The target is a redox-active protein (C_GCAxxG_C_C) from Eubacteriales.

Target sequence: MKRLAYKYYCEGYGCGQCIIKAADEKYGLNLNSDLLRAAGALGNGCGYGGICTALTSAIMIFGIMFDEITAKSLRITFLEDFNGKYNNFNCCSLSAKFDCGDIIEYAADIADRLIAAELEKNHSSRL

Starting nanobody, numbered sequentially rather than by an antibody scheme: QVQLQESGGGLVQAGGSLRLSCTASGRTDSISLMGWFRQAPGKDREFVAAINRRGTRTDNAGSVKGRFTISRDNAKNTVYLQMNSLKPEDTAVYYCAALGPHGDGGRRGYDYWGQGTQVTVSS

Predicted structure:
């Protein structure tokens, strides 16, 4: 997801849209275009400089791919990892200090690792 | 406000080379990403290449990978597109574009655009 999300960022997609498109392509989710349009509306921390849209979009992908209990557990681990590196969740604070391309890439990398690990658990459980 | 000025377009034979330049002026400290797009007659504008503010990361469209190189000189606020092994299908108007702070600026896509420079590749 990491390289794909950065590619979409360079092509001019919004922060959350980059995450959604990267997950859709890597995991073959066949997502409805309405999700992509909706993520576009959430840009710039909901237009208020609030929570980074790359983060909220990754969390939405967890909810799409997994049951609600699992998605909420992945959300906790995801946000703890991100906070450990950037020590902030807000778009206005993050974009003032950091390159948003690097933020998008790191968020995509965490999400990808957590998704891959969770899918591996499900495969092992079938055995 | 950011203004972008392209230069270096022209007519070149297939297999030839050309270098485009884009100089940014105004609030250039607010630019997070700069890139090149192109639009051929009757086609949609397509992504060509982008470079981050620090010049440490680049990305190229698959159709130009290995032939085009984006670079920048931050002292001059100038981004370059080196185009090698040019093909007739590279014929287009080339636009410089810049993305402002926050990445998502309240609308989709790059915030600032140049007027464009014509590149024509003859067979």
């Amino acid at each position: 997801m990491k390289r794909l999300a950065y590619k979409y960022y360079c092509e001019g997609y919004g922060c959350g849209q980059c995450i959604i498109k990267a997950a859709d392509e890597k995991y073959g989710l066949n997502l409805n275009s309405d999700l992509l349009r909706a993520a576009g509306a959430l840009g710039n921390g909901c237009g208020y400089g609030g929570i980074c849209t790359a983060l909220t979009s990754a969390i939405m992908i967890f909810g799409i791919m997994f049951d609600e209990i699992t998605a909420k557990s992945l959300r906790i681990t995801f946000l703890e990892d991100f906070n450990g590196k950037y020590n902030n969740f807000n778009c206005c604070s993050l974009s003032a200090k950091f390159d948003c391309g690097d933020i998008i890439e790191y968020a995509a990398d965490i999400a990808d690792r957590l998704i891959a690990a969770e899918l591996e658990k499900n495969h092992s459980s079938r055995l | 406000q950011v203004q972008l000025q392209e230069s270096g377009g022209g007519l070149v034979q297939a297999g030839g080379s050309l270098r485009l330049s884009c100089t940014a002026s105004g609030r250039t400290d607010s630019i997070s990403l700069m890139g090149w797009f192109r639009q051929a007659p009757g086609k949609d504008r397509e992504f060509v290449a982008a470079i981050n503010r620090r010049g440490t990361r680049t990305d190229n469209a698959g159709s130009v990978k290995g032939r085009f190189t984006i670079s920048r000189d931050n002292a001059k606020n100038t981004v370059y597109l080196q185009m090698n092994s040019l093909k007739p299908e590279d014929t287009a108007v080339y636009y410089c574009a810049a993305l402002g702070p926050h990445g998502d600026g309240g609308r989709r896509g790059y915030d600032y655009w140049g007027q464009g420079t014509q590149v024509t590749v003859s067979s």

All structures and binding outcomes described here are computed predictions, not measurements.

In the model, Ala50Val/Leu99Pro appears to compromise binding severely. In the parent, binder Ala50 in CDR2 rests against target Cys10, and Leu99 in CDR3 against target Tyr9. The mutant cannot be docked reliably. Valine may crowd Cys10, or proline may distort CDR3, but the two effects cannot be separated.

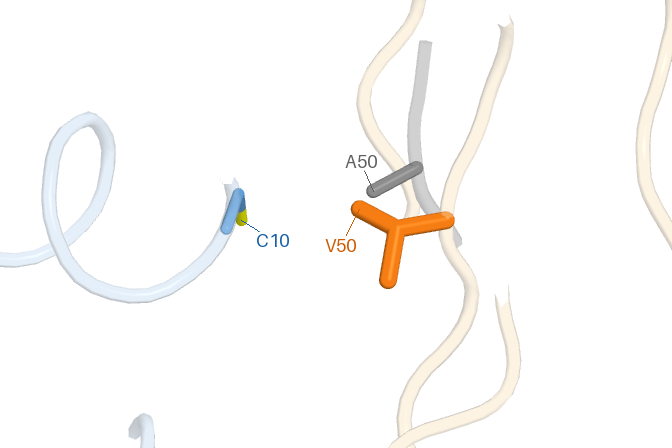
Ala50Val beside target Cys10, with the old side chain in gray, the new one in orange and target residues in blue. Dashes in these pictures mark polar contacts in a single prediction; only those that persist from model to model count as bonds in the text.

The binder bearing Ser32Ile/Leu33Gln is predicted to engage the target far less tightly than the parent does. In the parent's CDR1, Ser32 only grazes target Tyr9, whereas Leu33 lies against both Tyr9 and Cys10. No dependable complex emerges for the mutant. A polar amide plausibly suits this nonpolar contact poorly, although the isoleucine may also contribute.

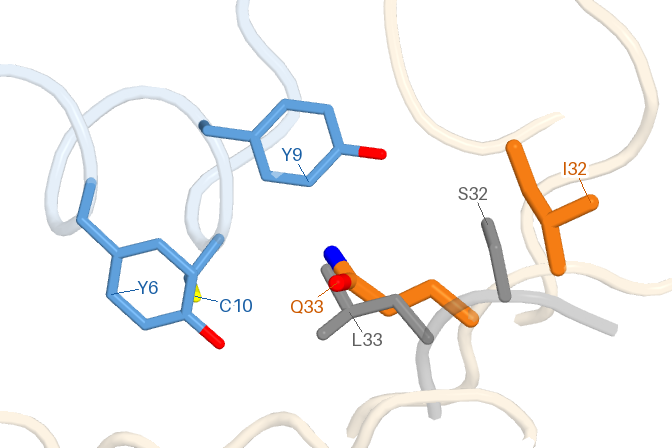
Ser32Ile/Leu33Gln with target Tyr6, Tyr9 and Cys10.

With Asp104Ser/Tyr110Asn, predicted affinity falls steeply. Both positions lie in CDR3. Asp104 merely brushes target Asn44, but Tyr110 covers target Cys10 and Gly12 and hydrogen-bonds to the Cys10 backbone. The mutant's placement is uncertain, and loss of the tyrosine is the likelier cause.

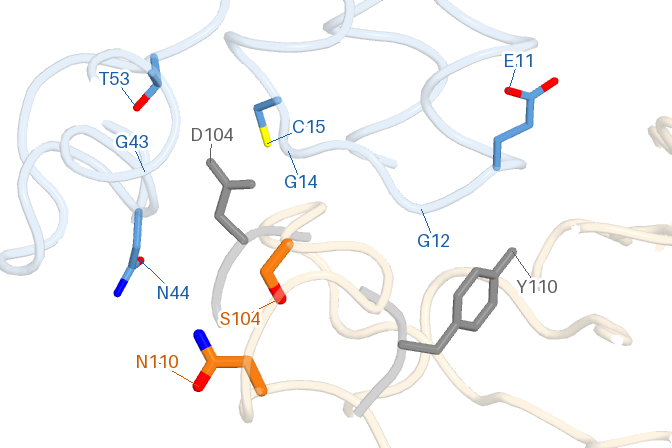
Asp104Ser/Tyr110Asn with target residues including Gly12 and Asn44.

For Leu33Pro/Arg53Lys, the prediction is much poorer binding, without a reliable docked structure. Arg53 in CDR2 has no persistent target contact to lose. Suspicion therefore falls on the proline, which removes the leucine lying against target Tyr9 and Cys10.

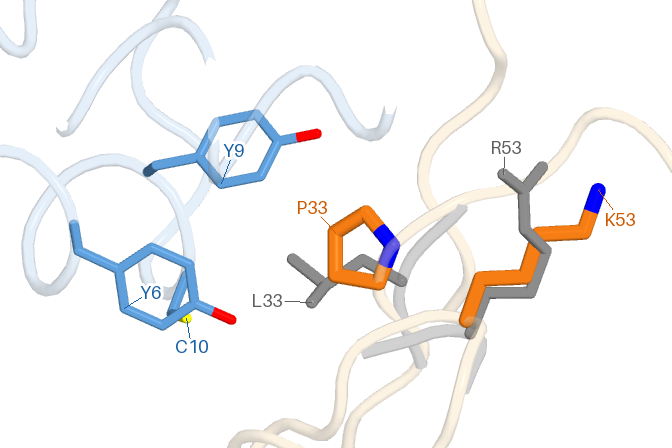
Leu33Pro/Arg53Lys with target Tyr6, Tyr9 and Cys10.

Gly105Asn appears to be neutral in the model. This CDR3 glycine makes no lasting contact, and the asparagine only skims target Gly40, presumably too lightly to matter. The starting design remains the parent.

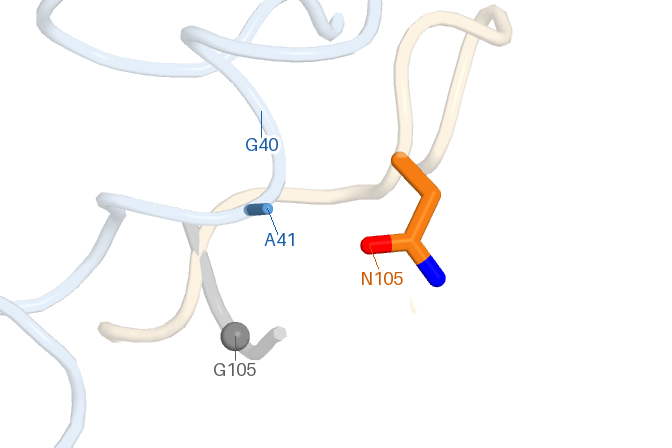
Gly105Asn near target Gly40 and Ala41, with the old binder superposed on the new pose.

The binder bearing Leu33Pro alone is expected to hold the target far less tightly than the parent does, and again finds no credible pose. This mutation is thus sufficient to explain the earlier result with Arg53Lys. Proline probably cannot replace leucine against target Tyr9 and Cys10, and it may also strain the CDR1 backbone.

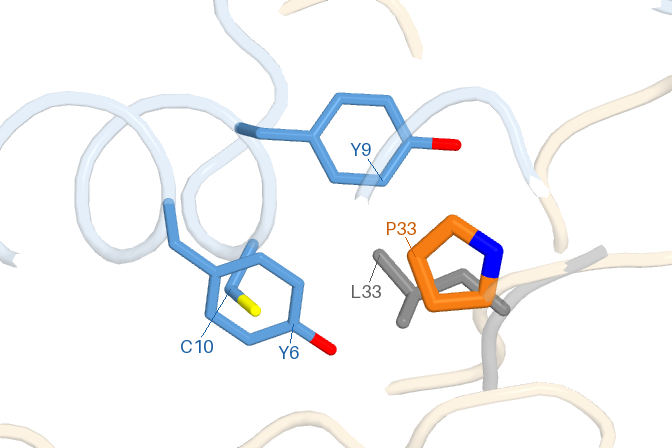
Leu33Pro with target Tyr6, Tyr9 and Cys10.

With Ser32Tyr/Arg108Ser, computed affinity falls. Where Ser32 only grazed target Tyr9, Tyr32 contacts target Ser95 and Cys100 and hydrogen-bonds to the Ser95 backbone. In CDR3, Ser108 trades the arginine's packing against target Tyr13 for a hydrogen bond to target Gln17. These contacts do not readily explain the decline, and neither mutation can be singled out.

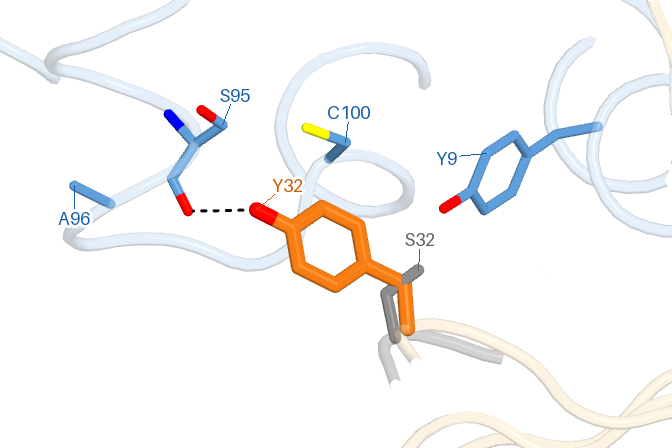
Ser32Tyr with target Tyr9, Ser95, Ala96 and Cys100.

The predicted result of Asp104Tyr/Tyr110His is poorer binding, with no well-defined complex. Histidine retains a ring but is shorter and more polar than tyrosine, so it may fail to reproduce the contacts with target Cys10 and Gly12. The bulky Tyr104 near target Asn44 could also interfere.

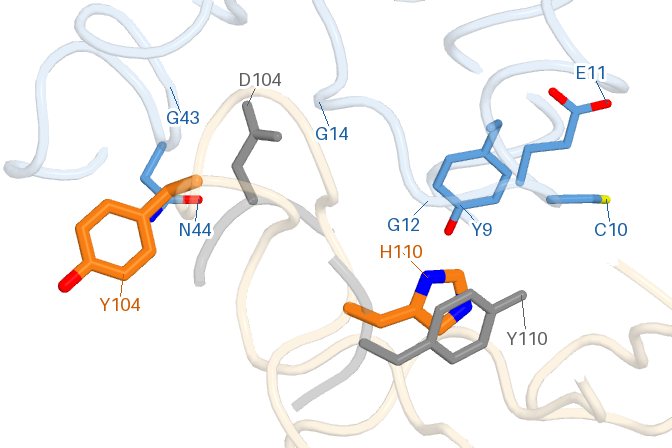
Asp104Tyr/Tyr110His with target residues including Cys10, Gly12 and Asn44.

In the model, Asp59Tyr/Arg108Gly appears to boost binding, and this mutant becomes the parent. Tyr59 in CDR2 meets the same target residues as the aspartate, Lys7 and Cys10, perhaps covering their nonpolar parts better. Gly108 gives up target Tyr13 and lies lightly against target Gly12 and Gly14. Either mutation could account for the gain.

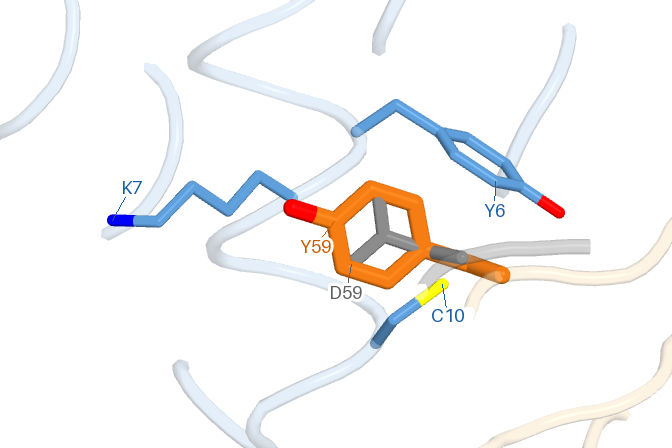
Asp59Tyr with target Tyr6, Lys7 and Cys10.

The binder bearing Ser32Gln is predicted to engage the target more tightly than the parent does, and the mutation is carried forward. The serine scarcely reached target Tyr9. In a shifted pose, glutamine hydrogen-bonds to the backbone of target Ser95 and Cys100 and rests against Cys100. Its long, flexible amide side chain seems well matched to these backbone groups.

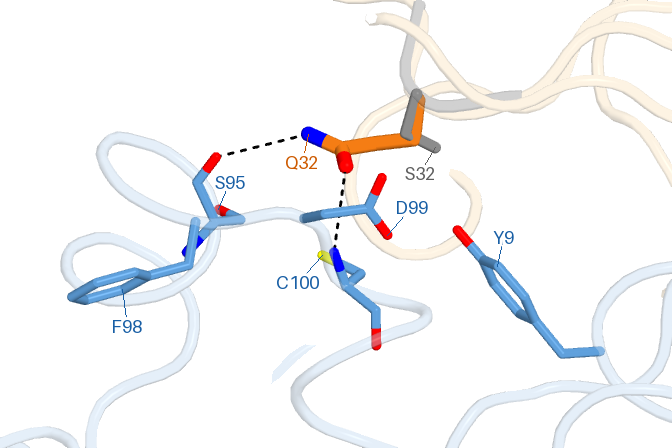
Ser32Gln with target Tyr9, Ser95, Phe98, Asp99 and Cys100.

With Tyr110Phe, predicted affinity falls. The ring still covers target Cys10 and Gly12, but the hydrogen bond to the Cys10 backbone disappears. Since only the hydroxyl is removed, that bond probably matters, consistent with the declines in the mutants carrying Asn110 or His110.

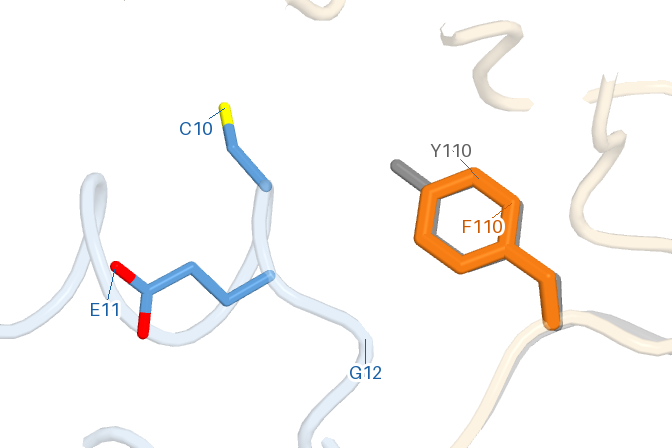
Tyr110Phe with target Cys10, Glu11 and Gly12.

For Asn52Asp/Tyr59His, the model indicates poorer binding. In the parent, Asn52 of CDR2 hydrogen-bonds to target Asp99, whereas Asp52 sets one negative charge beside another. His59 keeps the contacts with target Lys7 and Cys10. Binder Arg57 is no longer close to the similarly charged target Arg3, but any relief seems insufficient.

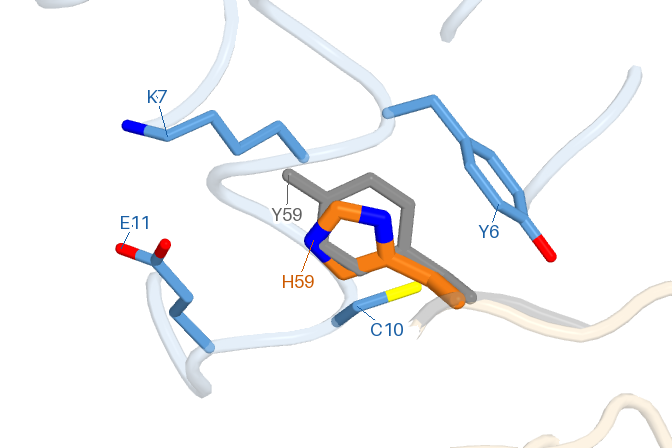
Tyr59His with target Tyr6, Lys7, Cys10 and Glu11.

Tyr59His alone appears to be neutral in the model, so the parent keeps its tyrosine. Histidine again lies against target Lys7 and Cys10, and binder Arg57 is again clear of target Arg3. Either ring evidently serves, which points to Asn52Asp, and probably its repulsion from target Asp99, as the cause of the preceding loss.

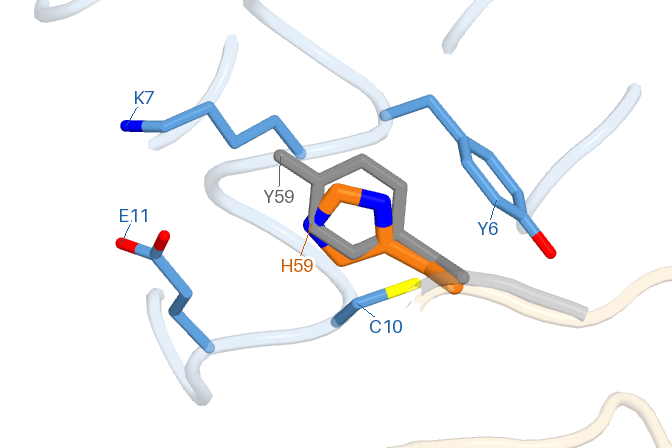
Tyr59His as a single mutation, with target Tyr6, Lys7, Cys10 and Glu11.

The binder bearing Leu99Phe is expected to engage the target more tightly than the parent does, and replaces it. Phenylalanine keeps the leucine's contact with target Tyr9 and also reaches target Cys15, suggesting that it fills a nonpolar space more completely. Elsewhere, binder Gln32 gains a hydrogen bond to the backbone of target Phe98, and framework Phe37 meets target Glu11. The backbone of binder Pro101 hydrogen-bonds to target Asn44, while binder His102 leaves that residue. Binder Arg57 also loses its proximity to target Arg3.

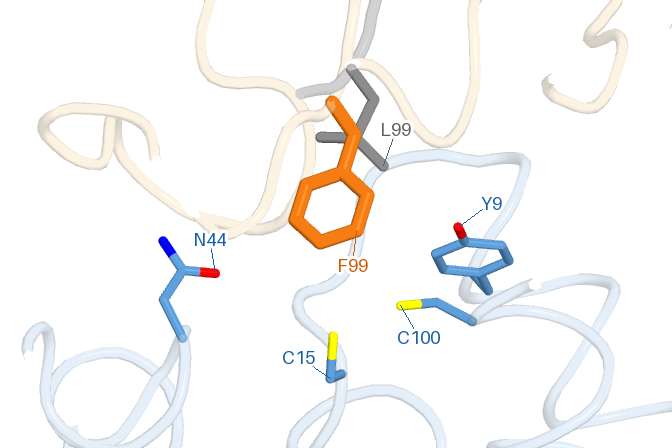
Leu99Phe with target Tyr9, Cys15, Asn44 and Cys100.

With Gly100Thr/Asp111Asn, computed affinity rises, and both CDR3 mutations are retained. Thr100 touches target Asn44 as lightly as the glycine did, and Asn111 loses the aspartate's marginal contact with it. The contacts do not explain the gain. A stiffer loop or the removal of a charge might contribute, but neither mutation is tested alone.

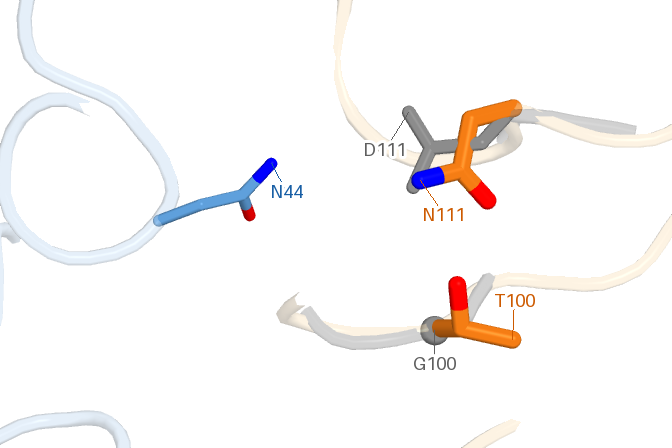
Gly100Thr/Asp111Asn with target Asn44.

The prediction for Leu33Phe/Arg57Lys is much poorer binding, and no trustworthy pose is found. In the parent, Leu33 contacts target Tyr9. Arg57 in CDR2, here near target Arg3 once more, lies against target Tyr6 and forms a salt bridge with target Glu105. Phenylalanine may be too bulky, or lysine may keep the charge without the flat guanidinium group that suits these partners.

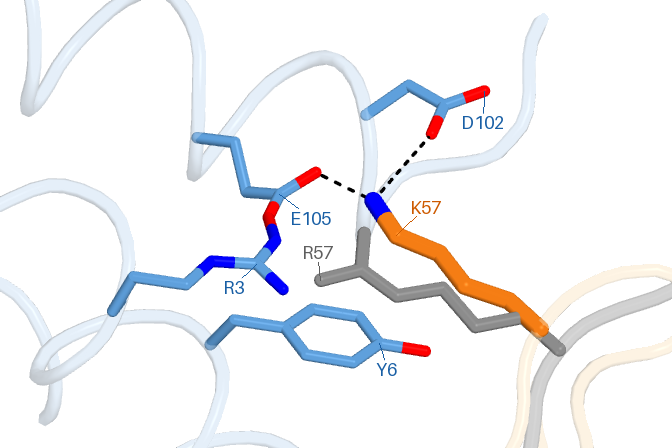
Arg57Lys with target Arg3, Tyr6, Asp102 and Glu105.

The best design overall carries Ser32Gln/Asp59Tyr/Leu99Phe/Gly100Thr/Arg108Gly/Asp111Asn. Its interface is modelled with confidence, and it is predicted to bind far better than the starting nanobody.

Final sequence: QVQLQESGGGLVQAGGSLRLSCTASGRTDSIQLMGWFRQAPGKDREFVAAINRRGTRTYNAGSVKGRFTISRDNAKNTVYLQMNSLKPEDTAVYYCAAFTPHGDGGRGGYNYWGQGTQVTVSS

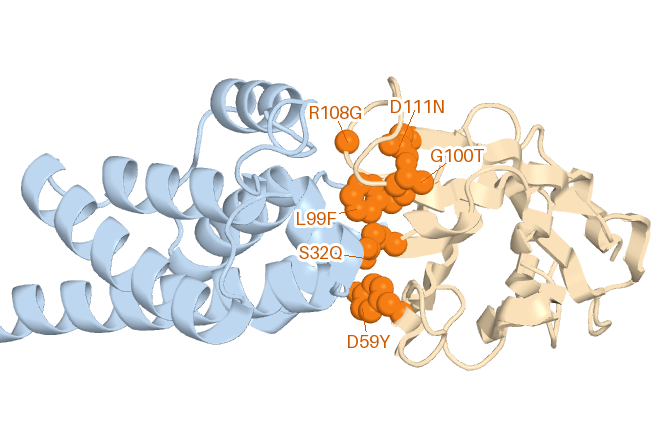
The whole final complex, with the target in pale blue, the binder in pale orange and side chains that differ from the start as orange spheres.

The predictions favor a binder that closely covers the target's surface from Tyr6 to Cys15. Binder Leu33 and Phe99 supply nonpolar contacts with Tyr9, the larger ring at 99 extending to Cys15. Target Cys10 is surrounded by binder Phe47, the small Ala50, a tyrosine or histidine at 59, and Tyr110, whose hydroxyl appears to be needed as well as its ring. Binder Gly109 adds a backbone-to-backbone hydrogen bond with target Gly12.

Around this core, the model favors well-placed polar groups: glutamine at binder position 32 for the backbone of target Ser95, Phe98 and Cys100, and neutral asparagine at 52 opposite target Asp99. The best design also keeps Arg57 paired with target Glu105, Pro101 against target Asn44 and Ser95, and His102 against target Cys92 and Ser95. Thr100, Gly108 and Asn111 are supported only as parts of double mutants.

The predictions argue against proline at binder position 33, a negative charge facing target Asp99, and loss of the Tyr110 hydroxyl. Other replacements of Leu33, along with Ala50Val, Arg57Lys and Leu99Pro, also warrant caution, although each appears only alongside a second mutation.